# Fitting an antibody to a bacterial acyl carrier protein

The antibody Fv described here covered a helix of a bacterial acyl carrier protein, the loop after it and the start of the next helix. This surface offered a cluster of acidic side chains alongside serines, methionines and isoleucines. All structures and changes in binding were computed, and none was measured in the laboratory.

Target sequence: MTDLEKYTNVFTELFAKSADEVKKLHYQDILEWDSVGHMTLISSLEEAFDIMMETDDIIDFESYEKGIEILKKYGVSFDA

Starting design: VH: QVQLQESGPGLVKPSQTLSLTCSFSGFSLSNFKLGVGWIRQPSGKGLEWLAYIKSNDKKRYNPSLKSRLTISKDTSKNQVSLKITSVTAADTAVYFCARRFLYRLDYWGQGTLVTVSS VL: DIQMTQSTSSLSASVGDRVTITCRASQRITFYLAWYQQKPGKAVKLLIYYTSTLQSGVPSRFSGSGSGTDYTLTISSLQQEDFATYFCQQFSNYTFTFGQGTKLEIK

Predicted complex (target, then binder):
């Protein structure tokens, strides 16, 4: 499983949406991605990649696409 | 229904190795969000986290005790084990295992008392 | 290391009271804070996680709040079964850290 597949699967499992749907998501675009859903998403990603994000990065994690950019700081390559 | 049960020796002599086993049911360690942790409580005192093991076999230890602790799992038996080497009276406590779900311990065993005594 | 301090070790209250239990971190923490209830002879029970999220099956009279260094557990109307010891717990730097506990006793 690639890093990108692993990343995407965290979103699709948590939010019960397709891969195509989650790639477009921003914080609060759906009811499930509220503050509780956000902390669940962040902790699930941290667990999946064995990292712990800085507070500013957690706050700045506003979308699927921004999250890819942020996780690169923590050694996630996203290279297929 | 998620259940966890600790088993241990009851009494251990100083300098020996304490071995504990957590047997669990109602879940398996197949989801990356899941793990099992060990926590202890000396009589009349607070809770002290010892170690956890994740479904992917990643392990973390309380830094103050790391040199003495070993955690392992047997996925086929739904068991997690903890060993503590070179025990002293300070290791006398009730020992709990608990299911780790992300950053919380959502189901706990009843605990097992281990006494370290000559 | 981050330390969690529950400054009150014991608290007396009556059934029906509103009770607040506090937990202070030695430095600013993320919202990965949980509260647990312990009764003698019973398994420890998770009440609250992510600072304010109620665990499934926990009565709505329990609530959590806080930010930065200061966190609270509130019981809005104390029941007989709520007399227990309460622990806060945070997760940071891959480790679990508990507060010392606050024993809630009947007045």
């Amino acid at each position: 499983m690639t890093d990108l597949e692993k990343y995407t699967n965290v979103f699709t499992e948590l939010f019960a949406k397709s891969a195509d749907e989650v790639k477009k998501l921003h914080y609060q675009d759906i009811l499930e991605w509220d503050s509780v859903g956000h902390m669940t998403l962040i902790s699930s990603l941290e667990e999946a990649f064995d990292i712990m994000m800085e507070t500013d990065d957690i706050i700045d994690f506003e979308s699927y696409e921004k999250g890819i950019e942020i996780l690169k700081k923590y050694g996630v390559s996203f290279d297929a | 229904q998620v259940q966890l049960q600790e088993s241990g020796p009851g009494l251990v002599k100083p300098s020996q190795t304490l071995s504990l086993t957590c047997s669990f049911s109602g879940f398996s360690l197949s989801n990356f969000k899941l793990g099992v942790g060990w926590i202890r409580q000396p009589s009349g005192k607070g809770l002290e986290w010892l170690a956890y093991i994740k479904s992917n076999d990643k392990k973390r230890y309380n830094p103050s005790l790391k040199s003495r602790l070993t955690i392992s799992k047997d996925t086929s038996k739904n068991q997690v084990s903890l060993k503590i080497t070179s025990v002293t009276a300070a290791d006398t406590a009730v020992y709990f295992c608990a299911r780790r779900f992300l950053y919380r311990l959502d189901y706990w065993g009843q605990g097992t008392l281990v006494t370290v005594s000559s | 290391d981050i330390q969690m301090t529950q400054s009150t070790s014991s608290l007396s209250a009556s059934v029906g009271d509103r009770v607040t239990i506090t937990c202070r971190a030695s430095q600013r923490i993320t919202f990965y804070l949980a509260w647990y209830q312990q009764k003698p002879g019973k398994a420890v029970k998770l009440l609250i996680y992510y600072t304010s999220t109620l665990q499934s099956g926990v009565p709505s009279r329990f609530s959590g709040s806080g930010s930065g260094t200061d966190y609270t557990l509130t019981i809005s109307s104390l029941q007989q079964e709520d007399f227990a010891t309460y622990f806060c717990q945070q997760f940071s730097n891959y480790t679990f850290t508990f507060g010392q506990g606050t024993k809630l006793e009947i007045k």

Numbering runs sequentially along each chain, not by an antibody scheme. Antibody residues are labelled heavy-chain or light-chain, and residues without a chain label belong to the target.

## The light-chain edge and the central helix

Trial 1 introduced light-chain T53W and S92L, where the threonine had grazed Val36 and the serine Met52. The pair was predicted to weaken binding greatly, so the start remained the running best. The tryptophan lay against Ser35 and Val36, and the leucine still only brushed Met52. Heavy-chain Lys54 lost its bonds to Asp50 and the Glu47 backbone, suggesting that bulk at the edge had shifted the fit.

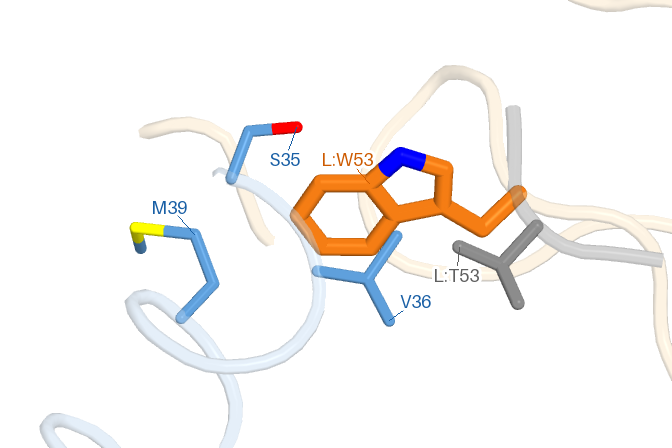
Light-chain T53W near Ser35, Val36 and Met39, with the old side chain gray, the new one orange and target residues blue. Only one of the repeated predictions is pictured each time, with dashes for its possible hydrogen bonds; only those that persist from model to model count as bonds in the text.

In trial 2, heavy-chain R100G and L102Y replaced an arginine salt-bridged to Glu47 and a leucine resting on Ser43 and Glu47. Predicted binding weakened sharply. The variant could not be placed reliably on the target, so contacts offered no explanation, although losing a positive charge beside Glu47 was a plausible cost.

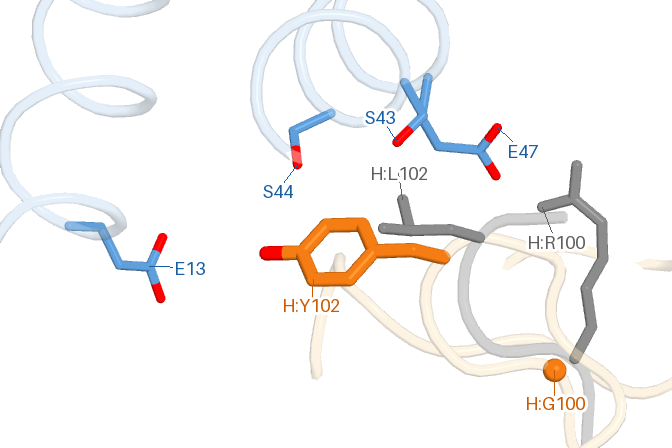
Heavy-chain L102Y and R100G, overlaid on the earlier design's pose, near Ser43, Ser44 and Glu47.

Trial 3 paired light-chain T30Q and Y94M. The threonine had skimmed Thr55 and Ile58, while the tyrosine had covered Ile51 and Met52 and hydrogen-bonded to the backbone of Asp50 and Met52. Binding was predicted to stay about the same, and neither mutation was kept. The glutamine hydrogen-bonded to Thr55 and the Met53 backbone, and the methionine lay along Asp50, Ile51 and Met52. Gains and losses may have cancelled.

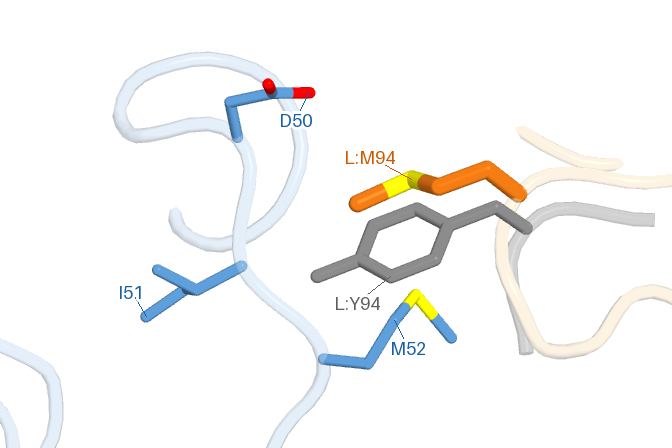
Light-chain Y94M beside Asp50, Ile51 and Met52.

Trial 4 combined heavy-chain N31Y, at a site without steady contact, with light-chain Y50I and T53Y. Light-chain Tyr50 had touched Met39 and Thr40 and hydrogen-bonded to Ser43, and the threonine had grazed Val36. Together the mutations were predicted to weaken binding severely. The new heavy-chain and light-chain tyrosines hydrogen-bonded to Glu13 and Ser35, respectively, but the isoleucine kept only Met39, and bonds to the Glu47 and Met52 backbones vanished elsewhere. Peripheral gains apparently could not repay central losses.

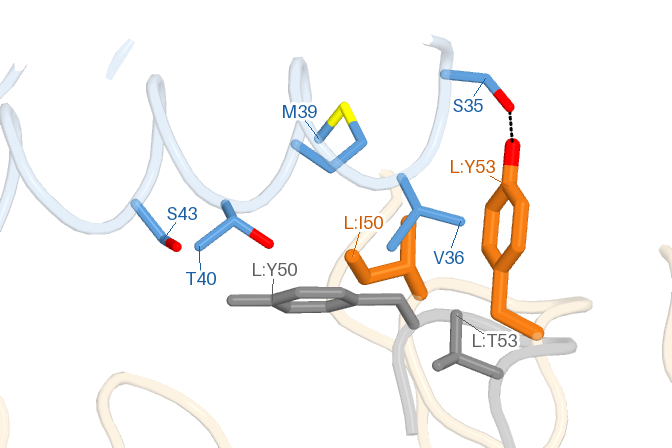
Light-chain Y50I and T53Y near Ser35, Val36, Met39, Thr40 and Ser43.

Light-chain Y32Q and Y94W made up trial 5. The first tyrosine had spanned Met39, Ser43, Glu46 and Met52, hydrogen-bonding to Glu46, and the second had held the loop from Asp50 to Met52. Modelled binding weakened. The glutamine offered just a hydrogen bond to Ser43, while the tryptophan covered the loop without bonding to its backbone. Lost aromatic packing and lost hydrogen bonds could both have mattered.

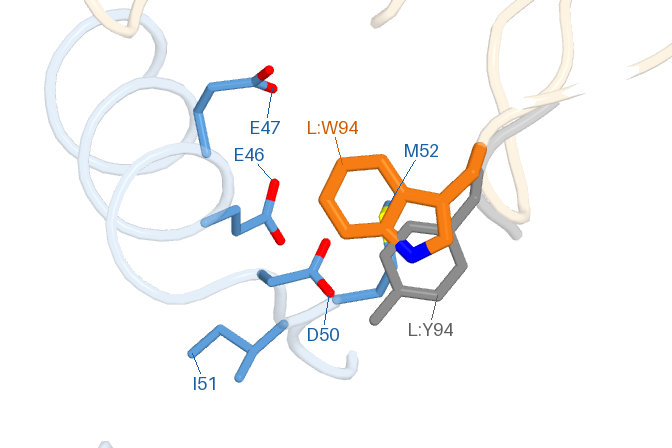
Light-chain Y94W near Asp50, Ile51 and Met52.

## CDR-H3 over Ser43 and Glu47

Trial 6 made heavy-chain L102I and Y103R. The leucine had rested on Ser43 and Glu47, and the tyrosine on Ser43 and Glu46, with a hydrogen bond to the latter. Binding was predicted to weaken greatly. No dependable arrangement emerged, leaving the cause unclear, but adding positive charge near acidic residues was evidently not enough.

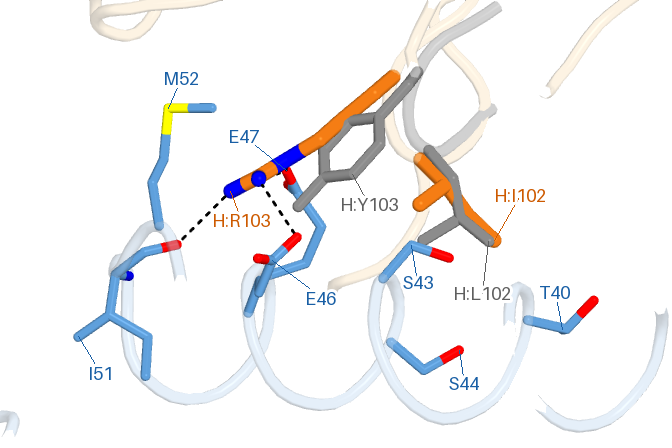
Heavy-chain Y103R and L102I near Ser43, Glu46 and Glu47.

In trial 7, heavy-chain L102E replaced the same helix-facing leucine, and light-chain Y94I replaced the tyrosine holding the target loop. Much weaker binding was predicted, again with the antibody's placement uncertain. A glutamate beside Glu47 might have been repelled, and isoleucine lacked the tyrosine's hydroxyl.

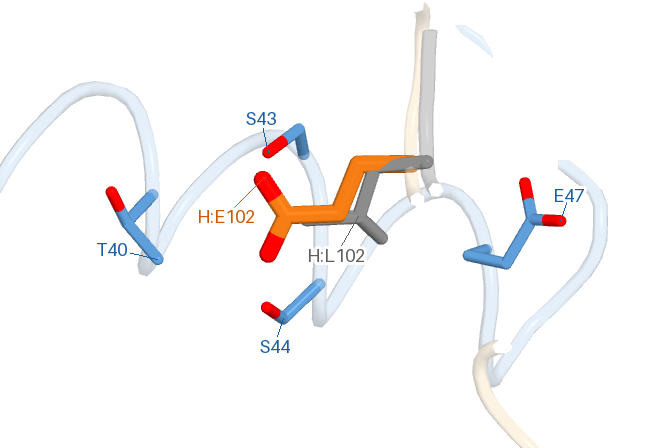
Heavy-chain L102E, overlaid on the earlier design's pose, near Ser43, Ser44 and Glu47.

Trial 8 changed that leucine through heavy-chain L102Q and added light-chain S92W and N93M, both at sites that had brushed Met52. This set was also predicted to weaken binding sharply. Without a trustworthy model of the complex, a more polar center could not be separated from extra bulk at the edge as the cause. The start was still the running best.

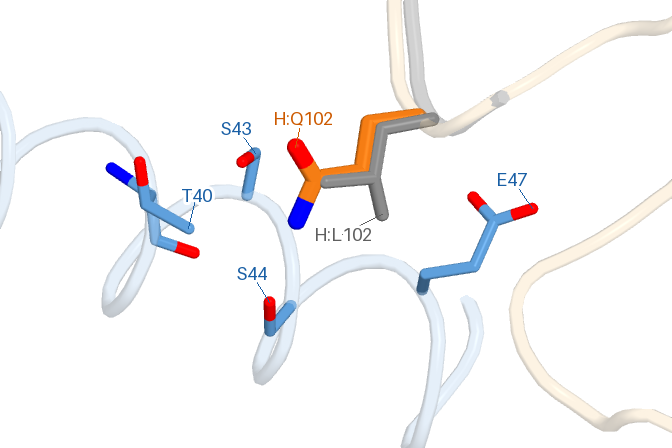
Heavy-chain L102Q, overlaid on the earlier design's pose, near Ser43, Ser44 and Glu47.

## The acidic cluster of Glu46, Glu47 and Asp50

Trial 9 joined heavy-chain R100K, at the salt bridge to Glu47, with light-chain Y94R, at the tyrosine bonded to the loop backbone. The pair was predicted to strengthen binding and became the running best. The lysine preserved the bridge, while the new arginine kept the Asp50 backbone bond, touched Met52 and added a salt bridge to Asp50. That charge pairing may have helped, although heavy-chain Lys54 lost its own bridge to Asp50 and neither mutation was tested alone.

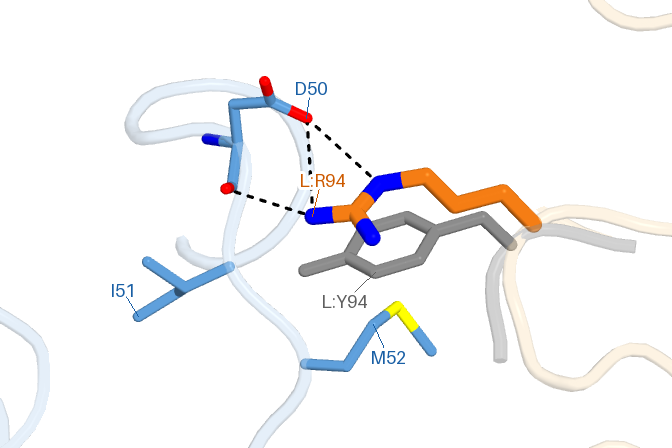
Light-chain Y94R beside Asp50, Ile51 and Met52.

Trial 10 added heavy-chain Y103H and light-chain Y49F. The heavy-chain tyrosine had contacted Ser43, Glu46, Glu47 and Met52, hydrogen-bonding to Glu46, while the light-chain one, in the framework, had scarcely reached Val36. Predicted binding strengthened, and both mutations were carried forward. The histidine hydrogen-bonded to Glu46 and Glu47, and the phenylalanine made no steady contact. The smaller histidine ring perhaps allowed closer seating, since heavy-chain Leu102 now reached Ser44 and light-chain Phe31 reached Ile58.

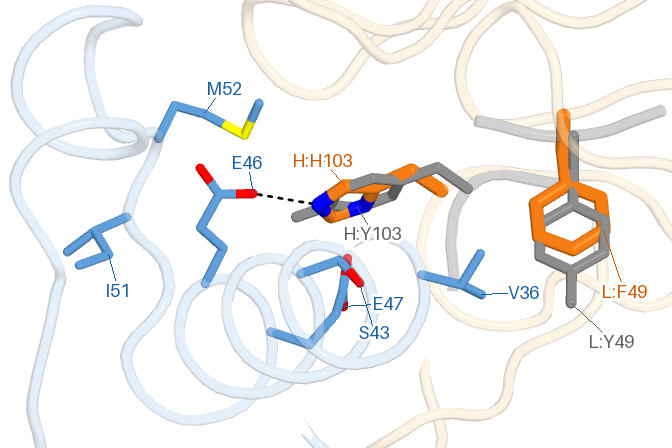
Heavy-chain Y103H and light-chain Y49F with Val36, Ser43, Glu46 and Glu47.

Trial 11 brought heavy-chain K54R together with light-chain T53A and R94H. In the running best, the lysine had bonded to the side chain and backbone of Glu47, the threonine had touched Val36, and the arginine had engaged Asp50 and Met52. The combination was predicted to strengthen binding and took over as the running best. Heavy-chain Arg54 bridged both Glu47 and Asp50, the alanine retained Val36, and the histidine lay along Asp50, Ile51 and Met52. The heavy chain's broad guanidinium group seemed to take over the charge pairing that the light chain gave up.

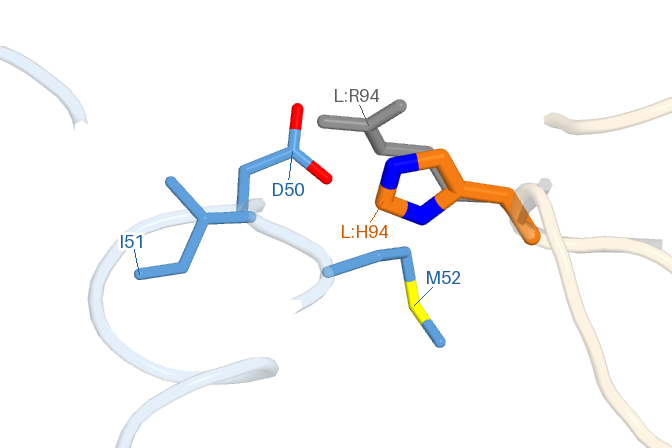
Light-chain R94H beside Asp50, Ile51 and Met52.

## The light-chain rings around Met39 and Met52

Trial 12 made light-chain F31T, Y32V and F91W. The first ring had covered Met39, Thr55, Ile58 and Ile59, the second Met39, Ser43, Glu46 and Met52, and the third Met52. A large weakening of binding was predicted. Threonine and valine hardly reached Met39, and the tryptophan found no new partner. The short side chains probably left the hydrophobic patch uncovered, and the tyrosine's bond to Glu46 was gone.

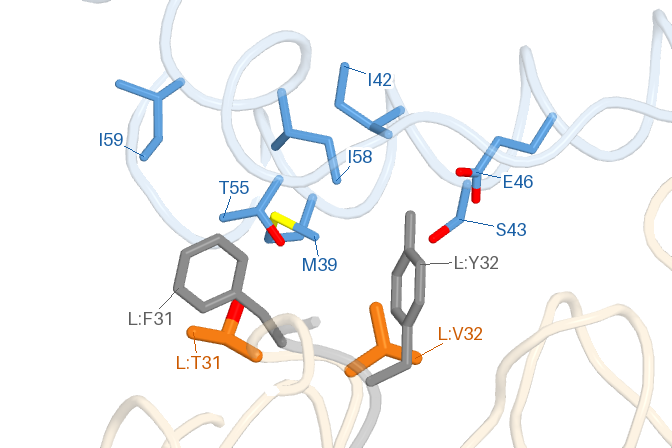
Light-chain Y32V and F31T near Met39, Glu46, Thr55, Ile58 and Ile59.

In trial 13, light-chain F91Y and H94G altered the phenylalanine on Met52 and the histidine lying along the target loop. They were predicted to weaken binding. The tyrosine maintained contact with Met52, but the glycine made no lasting contact, so lost loop coverage was the likelier cause.

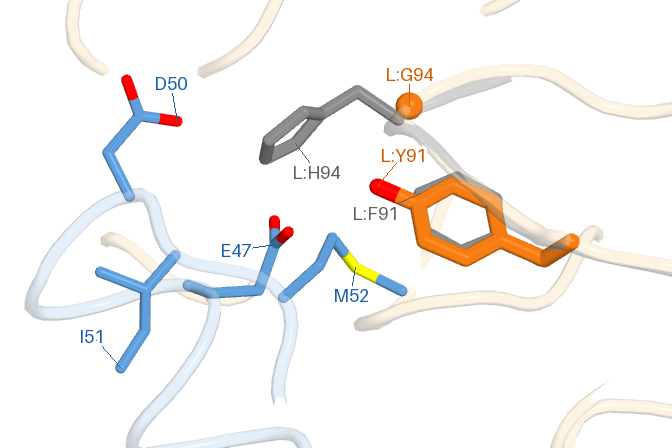
Light-chain H94G and F91Y near Asp50, Ile51 and Met52.

## The helix face and its flanks

Trial 14 tested heavy-chain L102V and H103N. The leucine had spanned Ser43, Ser44 and Glu47, and the histidine had touched Ser43 and Glu47 while hydrogen-bonding to Glu46. Computed binding weakened greatly. Both replacements reached only Ser43, suggesting that they were too short to engage the glutamates.

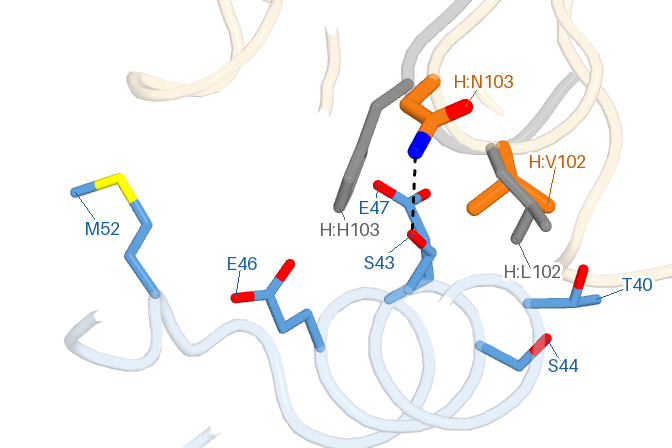
Heavy-chain L102V and H103N near Ser43, Ser44, Glu46 and Glu47.

Trial 15 combined heavy-chain R54K, K58R and L102D. The arginine had bridged Glu47 and Asp50, the lysine had bridged Asp50, and the leucine had covered the helix face. These mutations were predicted to weaken binding severely. The exchanged basic residues kept their salt bridges, but the aspartate contacted only Ser43, and light-chain Phe31 lost Thr55, Ile58 and Ile59. Negative charge near Glu47 was the most plausible cause.

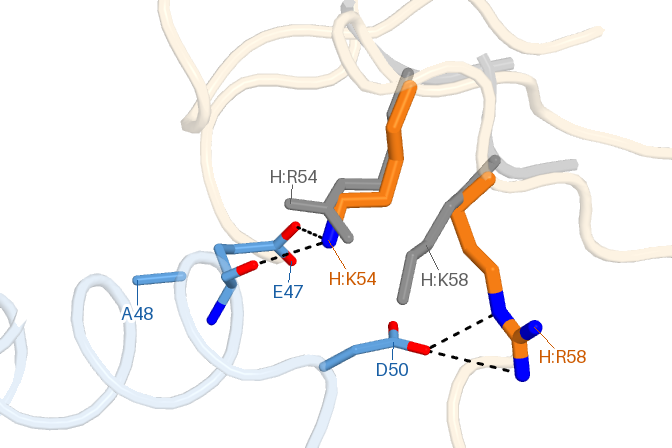
Heavy-chain R54K and K58R near Glu47, Ala48 and Asp50.

Trial 16 paired heavy-chain L102I, over Ser43, Ser44 and Glu47, with light-chain F31T, over Met39, Thr55, Ile58 and Ile59. Binding was predicted to weaken. The isoleucine retained only Ser43, and the threonine merely grazed Met39. Either loss could have been responsible, but isoleucine's reduced reach suggested that shape mattered as well as hydrophobicity.

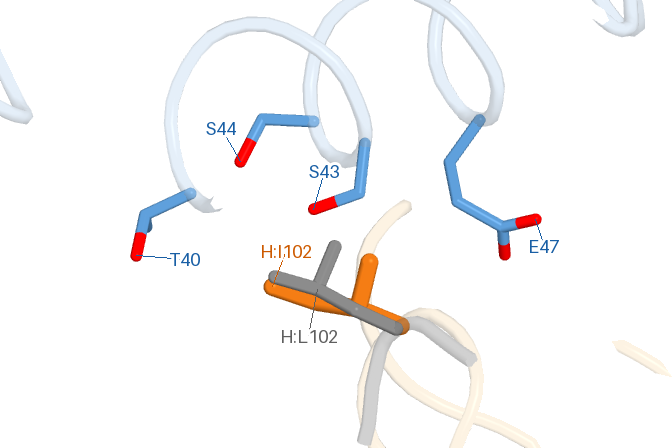
Heavy-chain L102I near Thr40, Ser43, Ser44 and Glu47.

In trial 17, heavy-chain R60K changed an arginine bridged to Asp50, and light-chain Y32F removed the hydroxyl from the tyrosine bonded to Glu46. The prediction was for weaker binding. The lysine lost the bridge and only brushed Met52, while the phenylalanine stayed on Met39, Ser43 and Glu46 but lost the hydrogen bond and Met52. Both conservative changes thus removed a polar interaction, and either may have been costly.

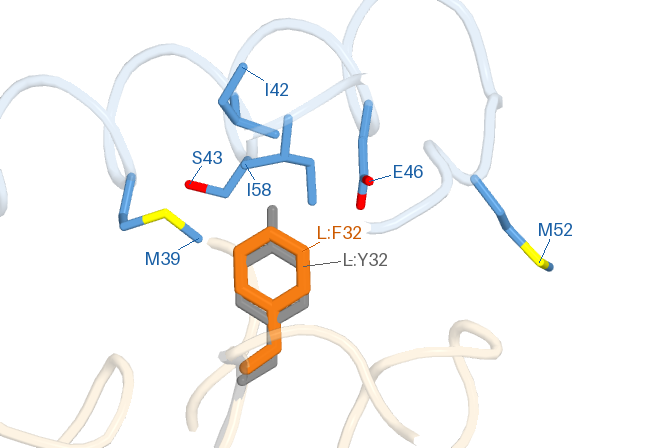
Light-chain Y32F near Met39, Ser43, Glu46 and Met52.

## The whole interface

The best design overall came from trial 11 and was predicted to bind far more strongly than the start. It carried heavy-chain K54R, R100K and Y103H with light-chain Y49F, T53A and Y94H.

Final design: VH: QVQLQESGPGLVKPSQTLSLTCSFSGFSLSNFKLGVGWIRQPSGKGLEWLAYIRSNDKKRYNPSLKSRLTISKDTSKNQVSLKITSVTAADTAVYFCARKFLHRLDYWGQGTLVTVSS VL: DIQMTQSTSSLSASVGDRVTITCRASQRITFYLAWYQQKPGKAVKLLIFYTSALQSGVPSRFSGSGSGTDYTLTISSLQQEDFATYFCQQFSNHTFTFGQGTKLEIK

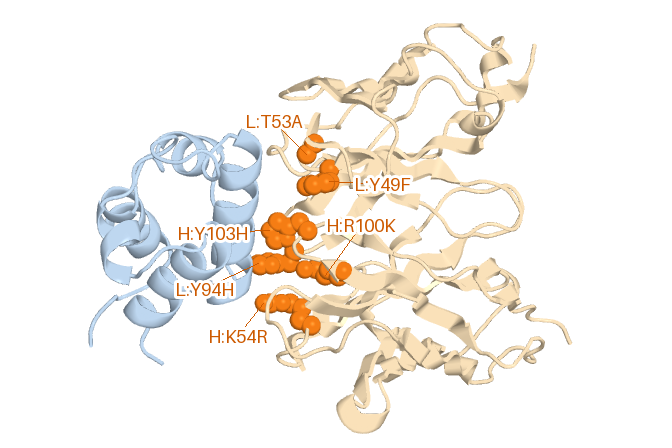
The final complex, with the target pale blue, the binder pale orange and side chains that differ from the start as orange spheres.

Because mutations always came in groups, preferences at single positions remained inferences. Around Glu47 and Asp50, the predictions favored long, positive side chains: heavy-chain Arg54, Lys58, Arg60 and Lys100. On the central helix they favored the nonpolar shape of heavy-chain Leu102 beside the compact, hydrogen-bonding ring of heavy-chain His103.

From the light chain, the predictions favored rings. Light-chain Phe31 and Phe91 covered the methionine-rich surface, light-chain Tyr32 and Tyr50 combined packing with hydrogen bonds, and light-chain His94 lay along the loop, at a position that tolerated some variety. A small residue sufficed at light-chain position 53, whereas both variants with a large ring there fared poorly. The predictions also argued against replacing heavy-chain Leu102, especially with an acid, against exchanging the central rings for short side chains, and against gaining contacts at the rim at the expense of the center.